# Fitting a minibinder to a bacterial transcriptional activator domain

This site mixes aromatic and aliphatic side chains with hydrogen-bonding groups and positive charges. A binder has to cover the greasy parts without stranding the polar ones away from water. The target is a bacterial transcriptional activator domain-containing protein, possibly just one domain of it, and the binder is a helical miniprotein of 70 residues. All structures and binding effects here are computed from modelled interfaces, not measured.

Target sequence: MDRVDSFLRSQKNNPAVYIQYILANRLEDESGAIMEQLMSKYKRVTVQATYKAAYGLYRKDMAAVQEAVPHIRYSDYRAYYETVLLLEDGKAAQAREHLESIRKQWMRLALLAEIELKAGNSETAIKHAREAVDASRGIQRYVLHKEYERTLPQAVEA

Starting binder: SHLSDDDREVEILNDGIDIAQIVFEEAMRKGMNEDEINKLVDKKARKYPPEVAKVAKEVAKFFIDEAKKQ

Predicted starting complex, target first:
């Protein structure tokens, strides 16, 4: 955690990496500017859409996420956001089916935690969230840990 | 299907950082020098594009340097 935190703080001149630090730590004053830098640096729609989906989710702007997702290249990340949209629309059964197409274990476990949390199954949600952190590495683990510290602290406590 | 250059750049960074984390943990436990660290990175990154090994070496060095400040 501390080593990844120091690394991310050192990446201010690399917006493709630094945005993850900004969003994970809720640095709202910097988030708009970093998005402008990314949209200026990367002109391909598929690259822009990935960042637009992440930024939309960060702001809880689900219309922005919905607009971005069809432009994201087929990948685990696209399927992740599609599953989030299904959950936001109240389609938990479809979300459970869709997440099975995701190859990355930490993504499936994080989405299962969200499904269980929305269903009111807090103990199961905490279990899945802990498993998601354990299955993740590097920047992804850092981001999950920061998110759960705020939203589901029991998943990241000893 | 192929990745765009921008998509590939982000994946290289993530893969490189993941490898660097693994190498750093072993390097600190065993007291490895820079040459040993670089060889371990090359070993761990063997199935990845060469750019992944380059990132992993740079990030592992950063992690080591930060640890020495403590």

Each trial alters the reference, the best design so far, and is compared with it. Changes are always to the binder.

## Trial 1: D6E

D6 lies in a loop. The starting design has no reliable pose on the target, so its contacts are unknown. Is D6E affinity-enhancing, affinity-reducing or affinity-neutral?

Result: Affinity-neutral, as modelled. E6 rests against target Y42 and V47, but the longer acid brings no evident advantage and is not kept.

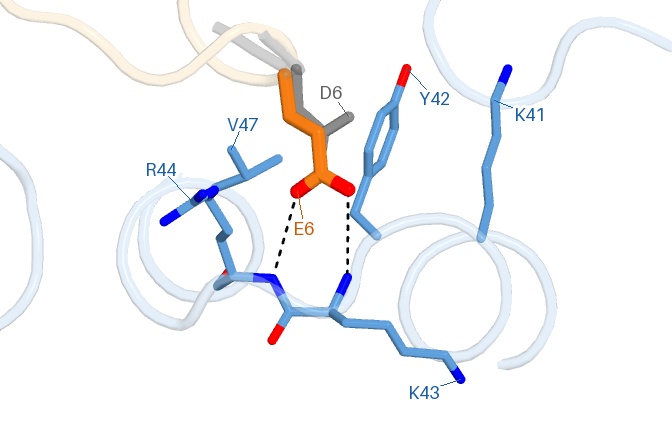
D6E, with the old side chain gray, the new one orange, and target residues including Y42, R44 and V47 blue. In every panel, a dashed line is a polar contact in that particular model; some don't hold up in repeat predictions, and the text doesn't count them.

## Trial 2: I22D

I22 belongs to helix 1 and has no assignable target partner. Would I22D strengthen the binder's grip?

Result: No, predicted binding stays roughly where it was. With an acid replacing this hydrophobic residue, the binder's placement remains uncertain.

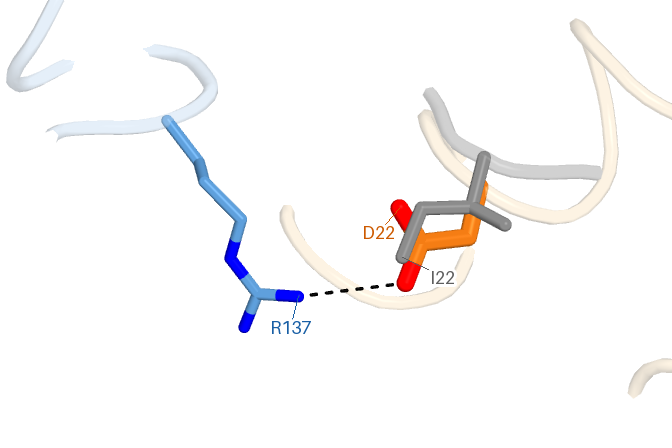
I22D, shown with target R137.

## Trial 3: E9Q

E9 is also in helix 1, its contacts undefined. What does removing its charge with E9Q do to affinity?

Result: Nothing meaningful; computed affinity holds steady. Q9 only grazes target A16 and Y42, probably too lightly to matter.

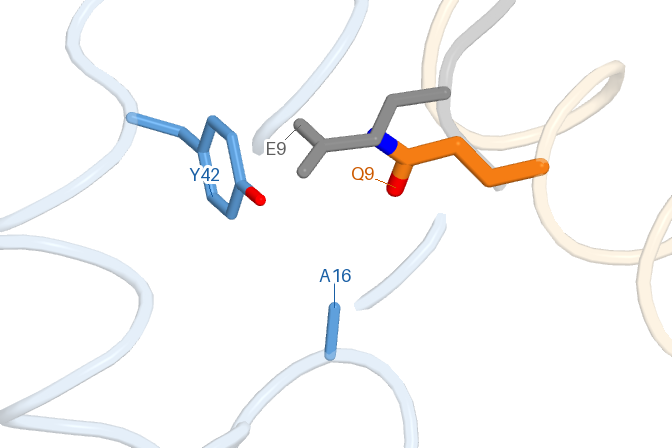
E9Q, shown with target A16 and Y42.

## Trial 4: L3R and F62G

Neither loop residue L3 nor F62 in helix 3 can be placed against the target. Do L3R and F62G together give a stronger binder, a weaker binder or no change?

Result: A weaker binder is predicted, still without a dependable pose, so contacts offer no explanation. Glycine may destabilise helix 3, but the two effects cannot be separated.

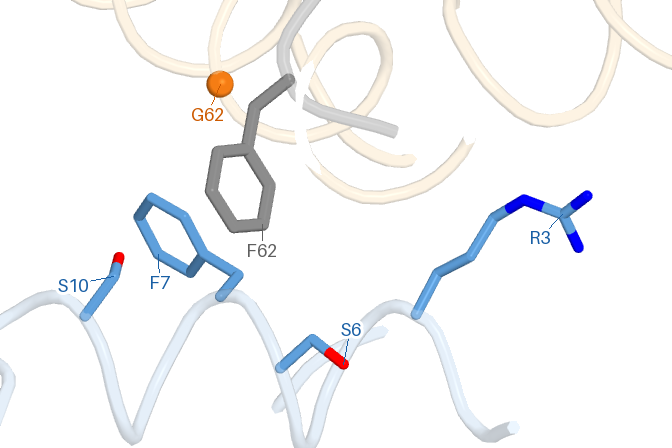
F62G, shown with target R3, S6, F7 and S10.

## Trial 5: F24T

F24 is a helix 1 aromatic with no established contacts. Does F24T count as affinity-enhancing, affinity-reducing or affinity-neutral?

Result: Affinity-neutral in the prediction. The smaller T24 meets target R3 without apparent benefit, and the starting design remains the reference.

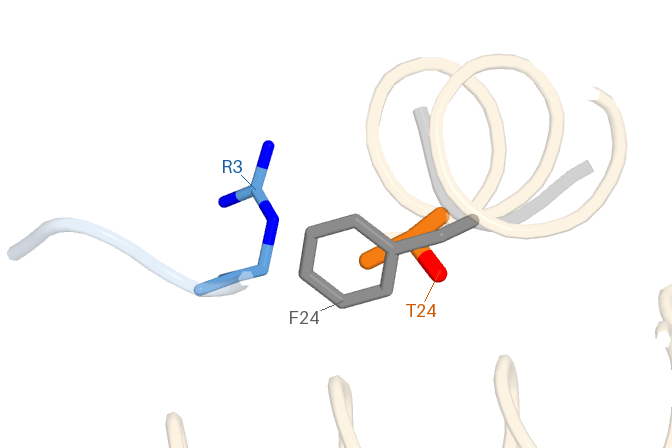
F24T, shown with target R3.

## Trial 6: D7F

D7 sits in the loop before helix 1, its partners likewise unresolved. Would D7F tighten the binder's hold?

Result: Yes, predicted binding strengthens greatly, and this design becomes the reference. Binder F7 packs against target T50, S75 and Y77. The ring likely anchors the loop by covering a surface where aspartate would be costly to bury.

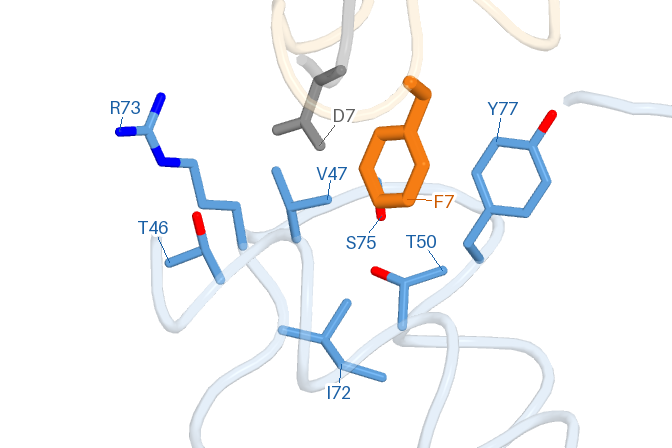
D7F, shown with target residues including T50, S75 and Y77.

## Trial 7: F7Y

Binder F7 now contacts target T50, S75 and Y77. What does adding a hydroxyl with F7Y do to affinity?

Result: It lowers predicted affinity, so phenylalanine stays. Y7 retains target T50 and Y77 but loses S75. Also gone are binder D6's salt bridge to target R44, binder E11's hydrogen bond to target Y77, and binder Q21's contact with target V4. Accommodating the hydroxyl may nudge the whole binder.

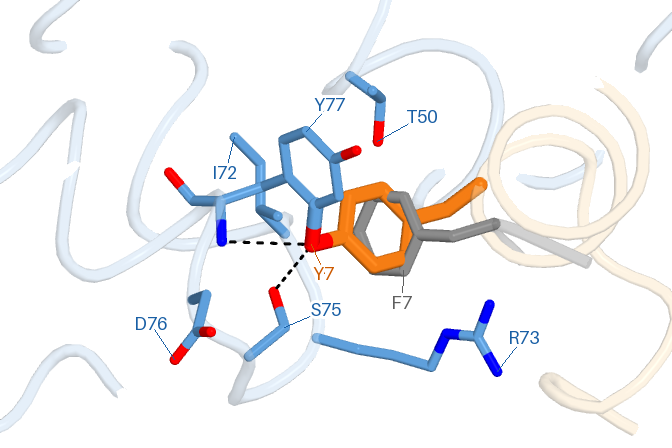
F7Y, shown with target residues including T50, S75 and Y77.

## Trial 8: D18H

D18, in helix 1, lies against target R137. Where does D18H belong: stronger binder, weaker binder or no change?

Result: Stronger binder, by prediction, and D18H joins the reference. H18 still touches target R137, while binder D6 gains contact with target T46. Histidine can stack against arginine, though such similar contacts leave the cause uncertain.

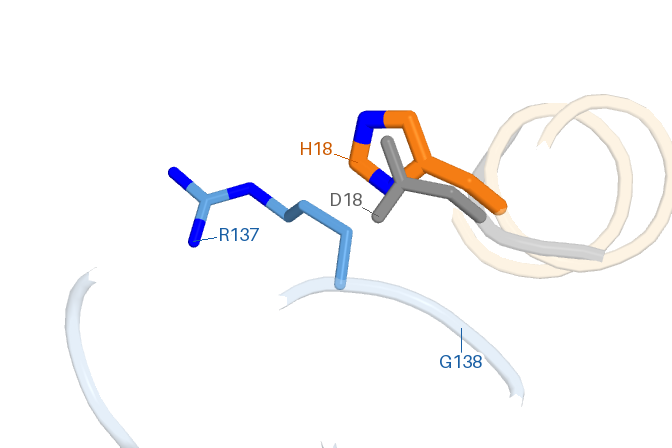
D18H, shown with target R137 and G138.

## Trial 9: F63Y

F63, in helix 3, touches target R3 and V4. Is F63Y affinity-enhancing, affinity-reducing or affinity-neutral?

Result: Affinity-reducing in the model, so F63 stays. Y63 keeps target R3 but loses V4, and binder D6 and E11 stop packing against target R73 and Y77, respectively. A polar hydroxyl plausibly fits poorly near the valine.

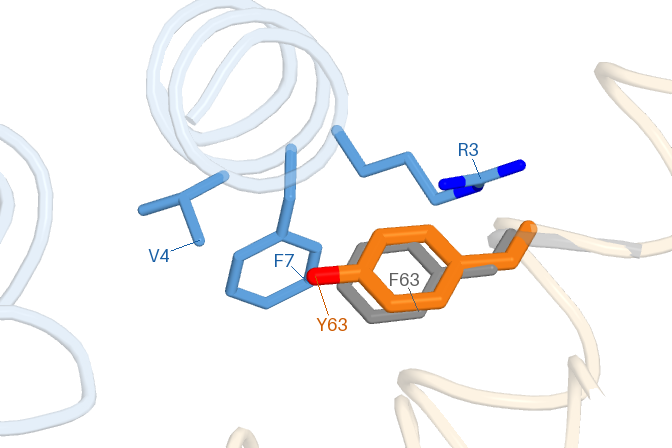
F63Y, shown with target R3, V4 and F7.

## Trial 10: L13Y and E58M

L13 in helix 1 contacts target V17 and I139, while E58 in helix 3 has no consistent partner. Would L13Y with E58M strengthen the grip?

Result: Yes, the predicted gain is large, and both changes enter the reference. Y13 lies against target F7 and V17 and hydrogen-bonds to target N14, while M58 also reaches target F7. Binder E9 gains a hydrogen bond to target N14 and binder I17 meets target V4, although binder D6 loses its packing against target R73. Enclosing the target's phenylalanine probably helps, but neither change can take the credit alone.

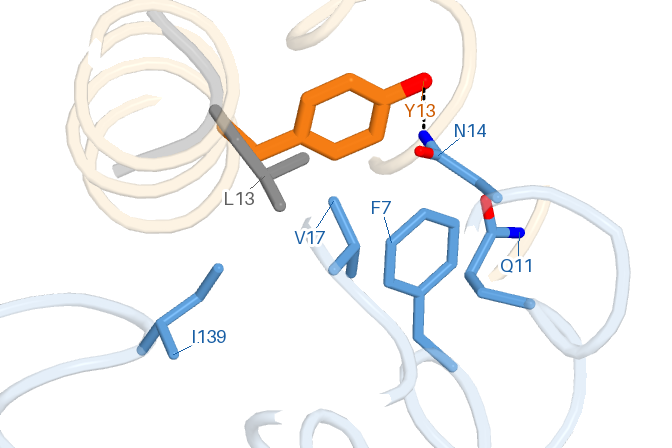
L13Y, shown with target F7, Q11, N14, V17 and I139.

## Trial 11: D6R

Loop residue D6 touches target T46 and V47 and hydrogen-bonds to target T46 and the R73 backbone. What does D6R do to affinity?

Result: It lowers computed affinity and is set aside. R6 lies against target Y42 and V47, making neither hydrogen bond. A positive charge may be unwelcome in a region that includes target R44 and R73.

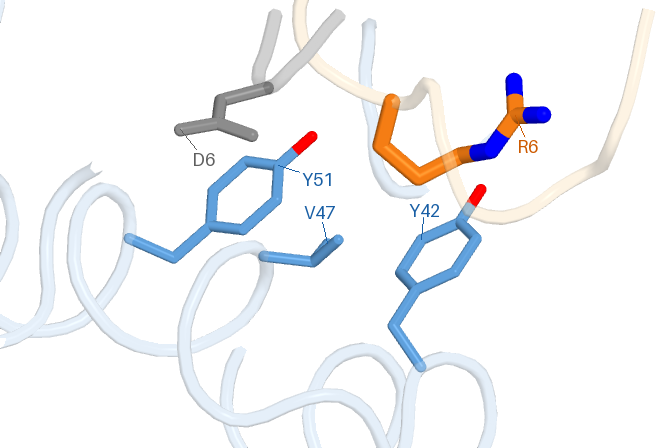
D6R, with the old binder laid onto the new pose, shown with target Y42, V47 and Y51.

## Trial 12: H18D

H18 rests on target R137. Does restoring aspartate with H18D give a stronger binder, a weaker binder or no change?

Result: No real change is predicted, and the reference keeps H18. D18 also touches target R137, and binder V10 picks up target Y51. Histidine's advantage in trial 8 apparently depends on the rest of the interface.

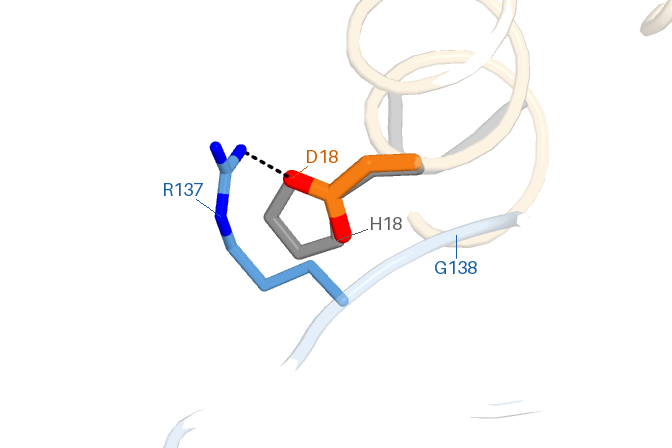
H18D, shown with target R137 and G138.

## Trial 13: Q21N

Q21, in helix 1, contacts target V4. Is shortening it with Q21N affinity-enhancing, affinity-reducing or affinity-neutral?

Result: Affinity-neutral, as computed, so Q21 stays. N21 trades the valine contact for a hydrogen bond to target R3, which also forms a salt bridge with binder E25. The polar gains may simply offset the lost packing.

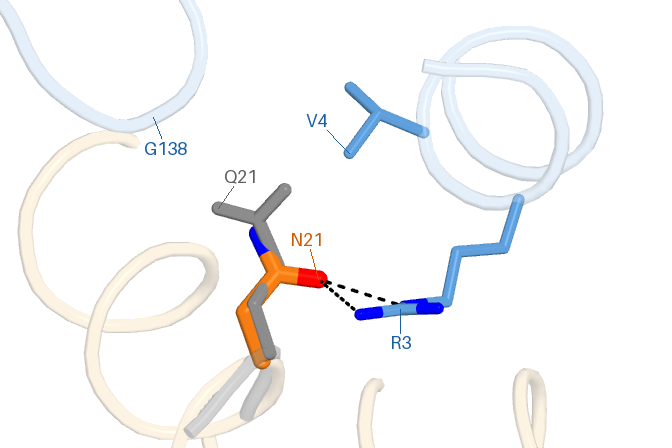
Q21N, shown with target R3, V4 and G138.

## Trial 14: D6M

D6 hydrogen-bonds to target T46 and the R73 backbone, and also touches target V47. Would D6M improve the grip?

Result: No, modelled binding stays about level, and D6 is retained. M6 sits against target T50, Y51 and A54, with backbone hydrogen bonds to the first two. Binder S4 engages target Y42 and Y51, and binder D5 meets target V47. Meanwhile, binder E9, I17 and Q21 lose their respective links to target N14, I139 and V4. The loop seems to find another fit at the expense of helix 1.

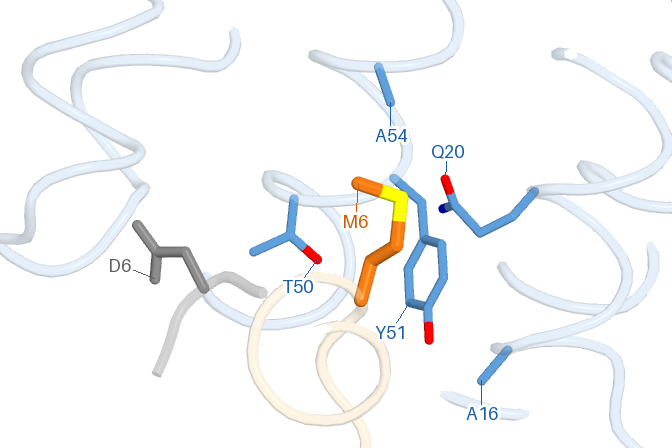
D6M, with the old binder laid onto the new pose, shown with target residues including T50, Y51 and A54.

## Trial 15: Y13G

Y13 contacts target F7 and V17 and hydrogen-bonds to target N14. What does Y13G do to affinity?

Result: It lowers predicted affinity, so Y13 stays. G13 scarcely reaches target G138 and I139. Binder E9 loses its hydrogen bond to target N14, though the binder's own N14 gains contact with target R137. Glycine likely leaves a gap and may also loosen the helix.

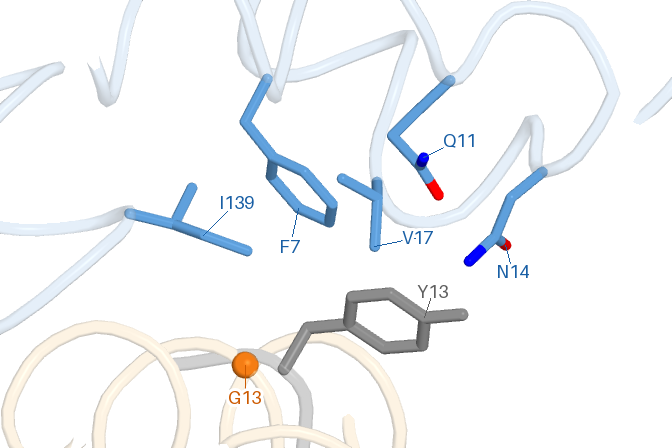
Y13G, shown with target F7, Q11, N14, V17 and I139.

## Trial 16: F7N and Y13L

Binder F7 lies against target T50, Y51 and Y77, and binder Y13 engages target F7, N14 and V17. Where do F7N and Y13L together belong: stronger binder, weaker binder or no change?

Result: A much weaker binder is predicted, and the reference stands. N7 keeps only target Y77. L13 touches target F7, V17 and I139 but lacks tyrosine's hydrogen bond. Binder I17 loses target V4, while binder D6 gains a salt bridge with target R73. Removing both rings probably weakens two anchoring points, in unknown proportions.

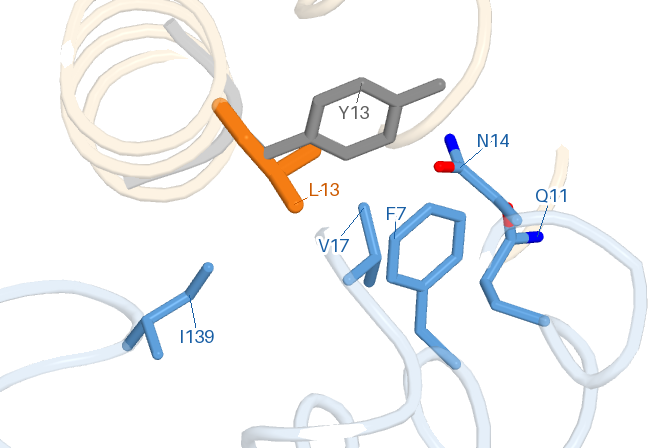
Y13L, shown with target F7, Q11, N14, V17 and I139.

## Trial 17: E9I

E9 hydrogen-bonds to target N14 and touches target A16. Is E9I affinity-enhancing, affinity-reducing or affinity-neutral?

Result: Affinity-neutral by prediction, so E9 stays. I9 keeps the alanine contact without the hydrogen bond. Binder D6 gains a salt bridge with target R73 and binder Y13 reaches target I139, which may compensate.

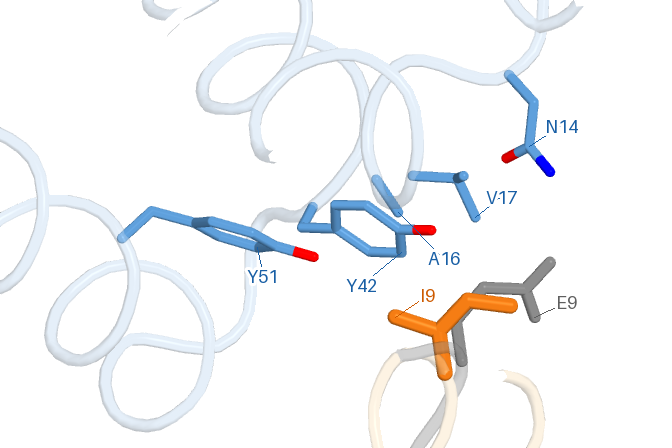
E9I, shown with target residues including N14, A16 and V17.

## What this target wants

The best design comes from trial 10. It carries D7F, L13Y, D18H and E58M, has a confidently modelled interface, and is predicted to bind far better than the start.

Final binder: SHLSDDFREVEIYNDGIHIAQIVFEEAMRKGMNEDEINKLVDKKARKYPPEVAKVAKMVAKFFIDEAKKQ

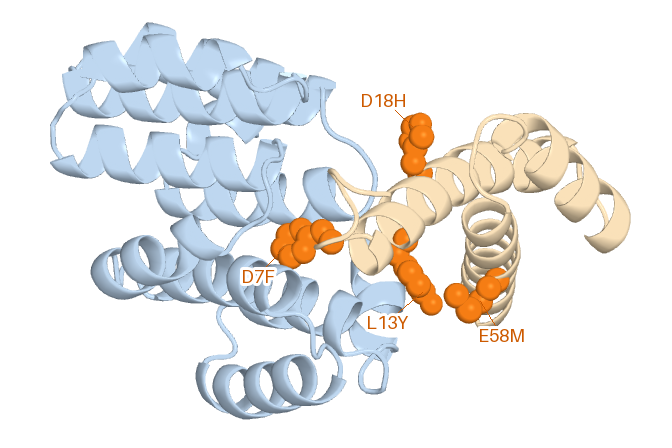
The final complex, with the target pale blue, the binder pale orange, and side chains that differ from the start as orange spheres.

The predictions favor hydrophobic cover on two patches. At target T50, Y51 and Y77, binder position 7 does best with phenylalanine, which outranks both aspartate and tyrosine. Around target F7, the favored pair is binder Y13 and M58, with the tyrosine also bonding to target N14. Binder I17, V59, F62 and F63 extend that cover across target V4 and F7.

Polar contacts complete the modelled interface. Binder N14 bonds to the backbone of target R137, I139 and Q140, while binder D5, E11 and D15 pair with target R73, K104 and R137, respectively. No trial varies these binder residues, so their importance is inferred. Binder positions 9, 18 and 21 tolerate the alternatives tried in the final design, and position 6 accepts aspartate or methionine.

The predictions favor avoiding arginine at binder position 6, glycine at 13, tyrosine in place of phenylalanine at 7 or 63, and especially the joint loss of the rings at 7 and 13.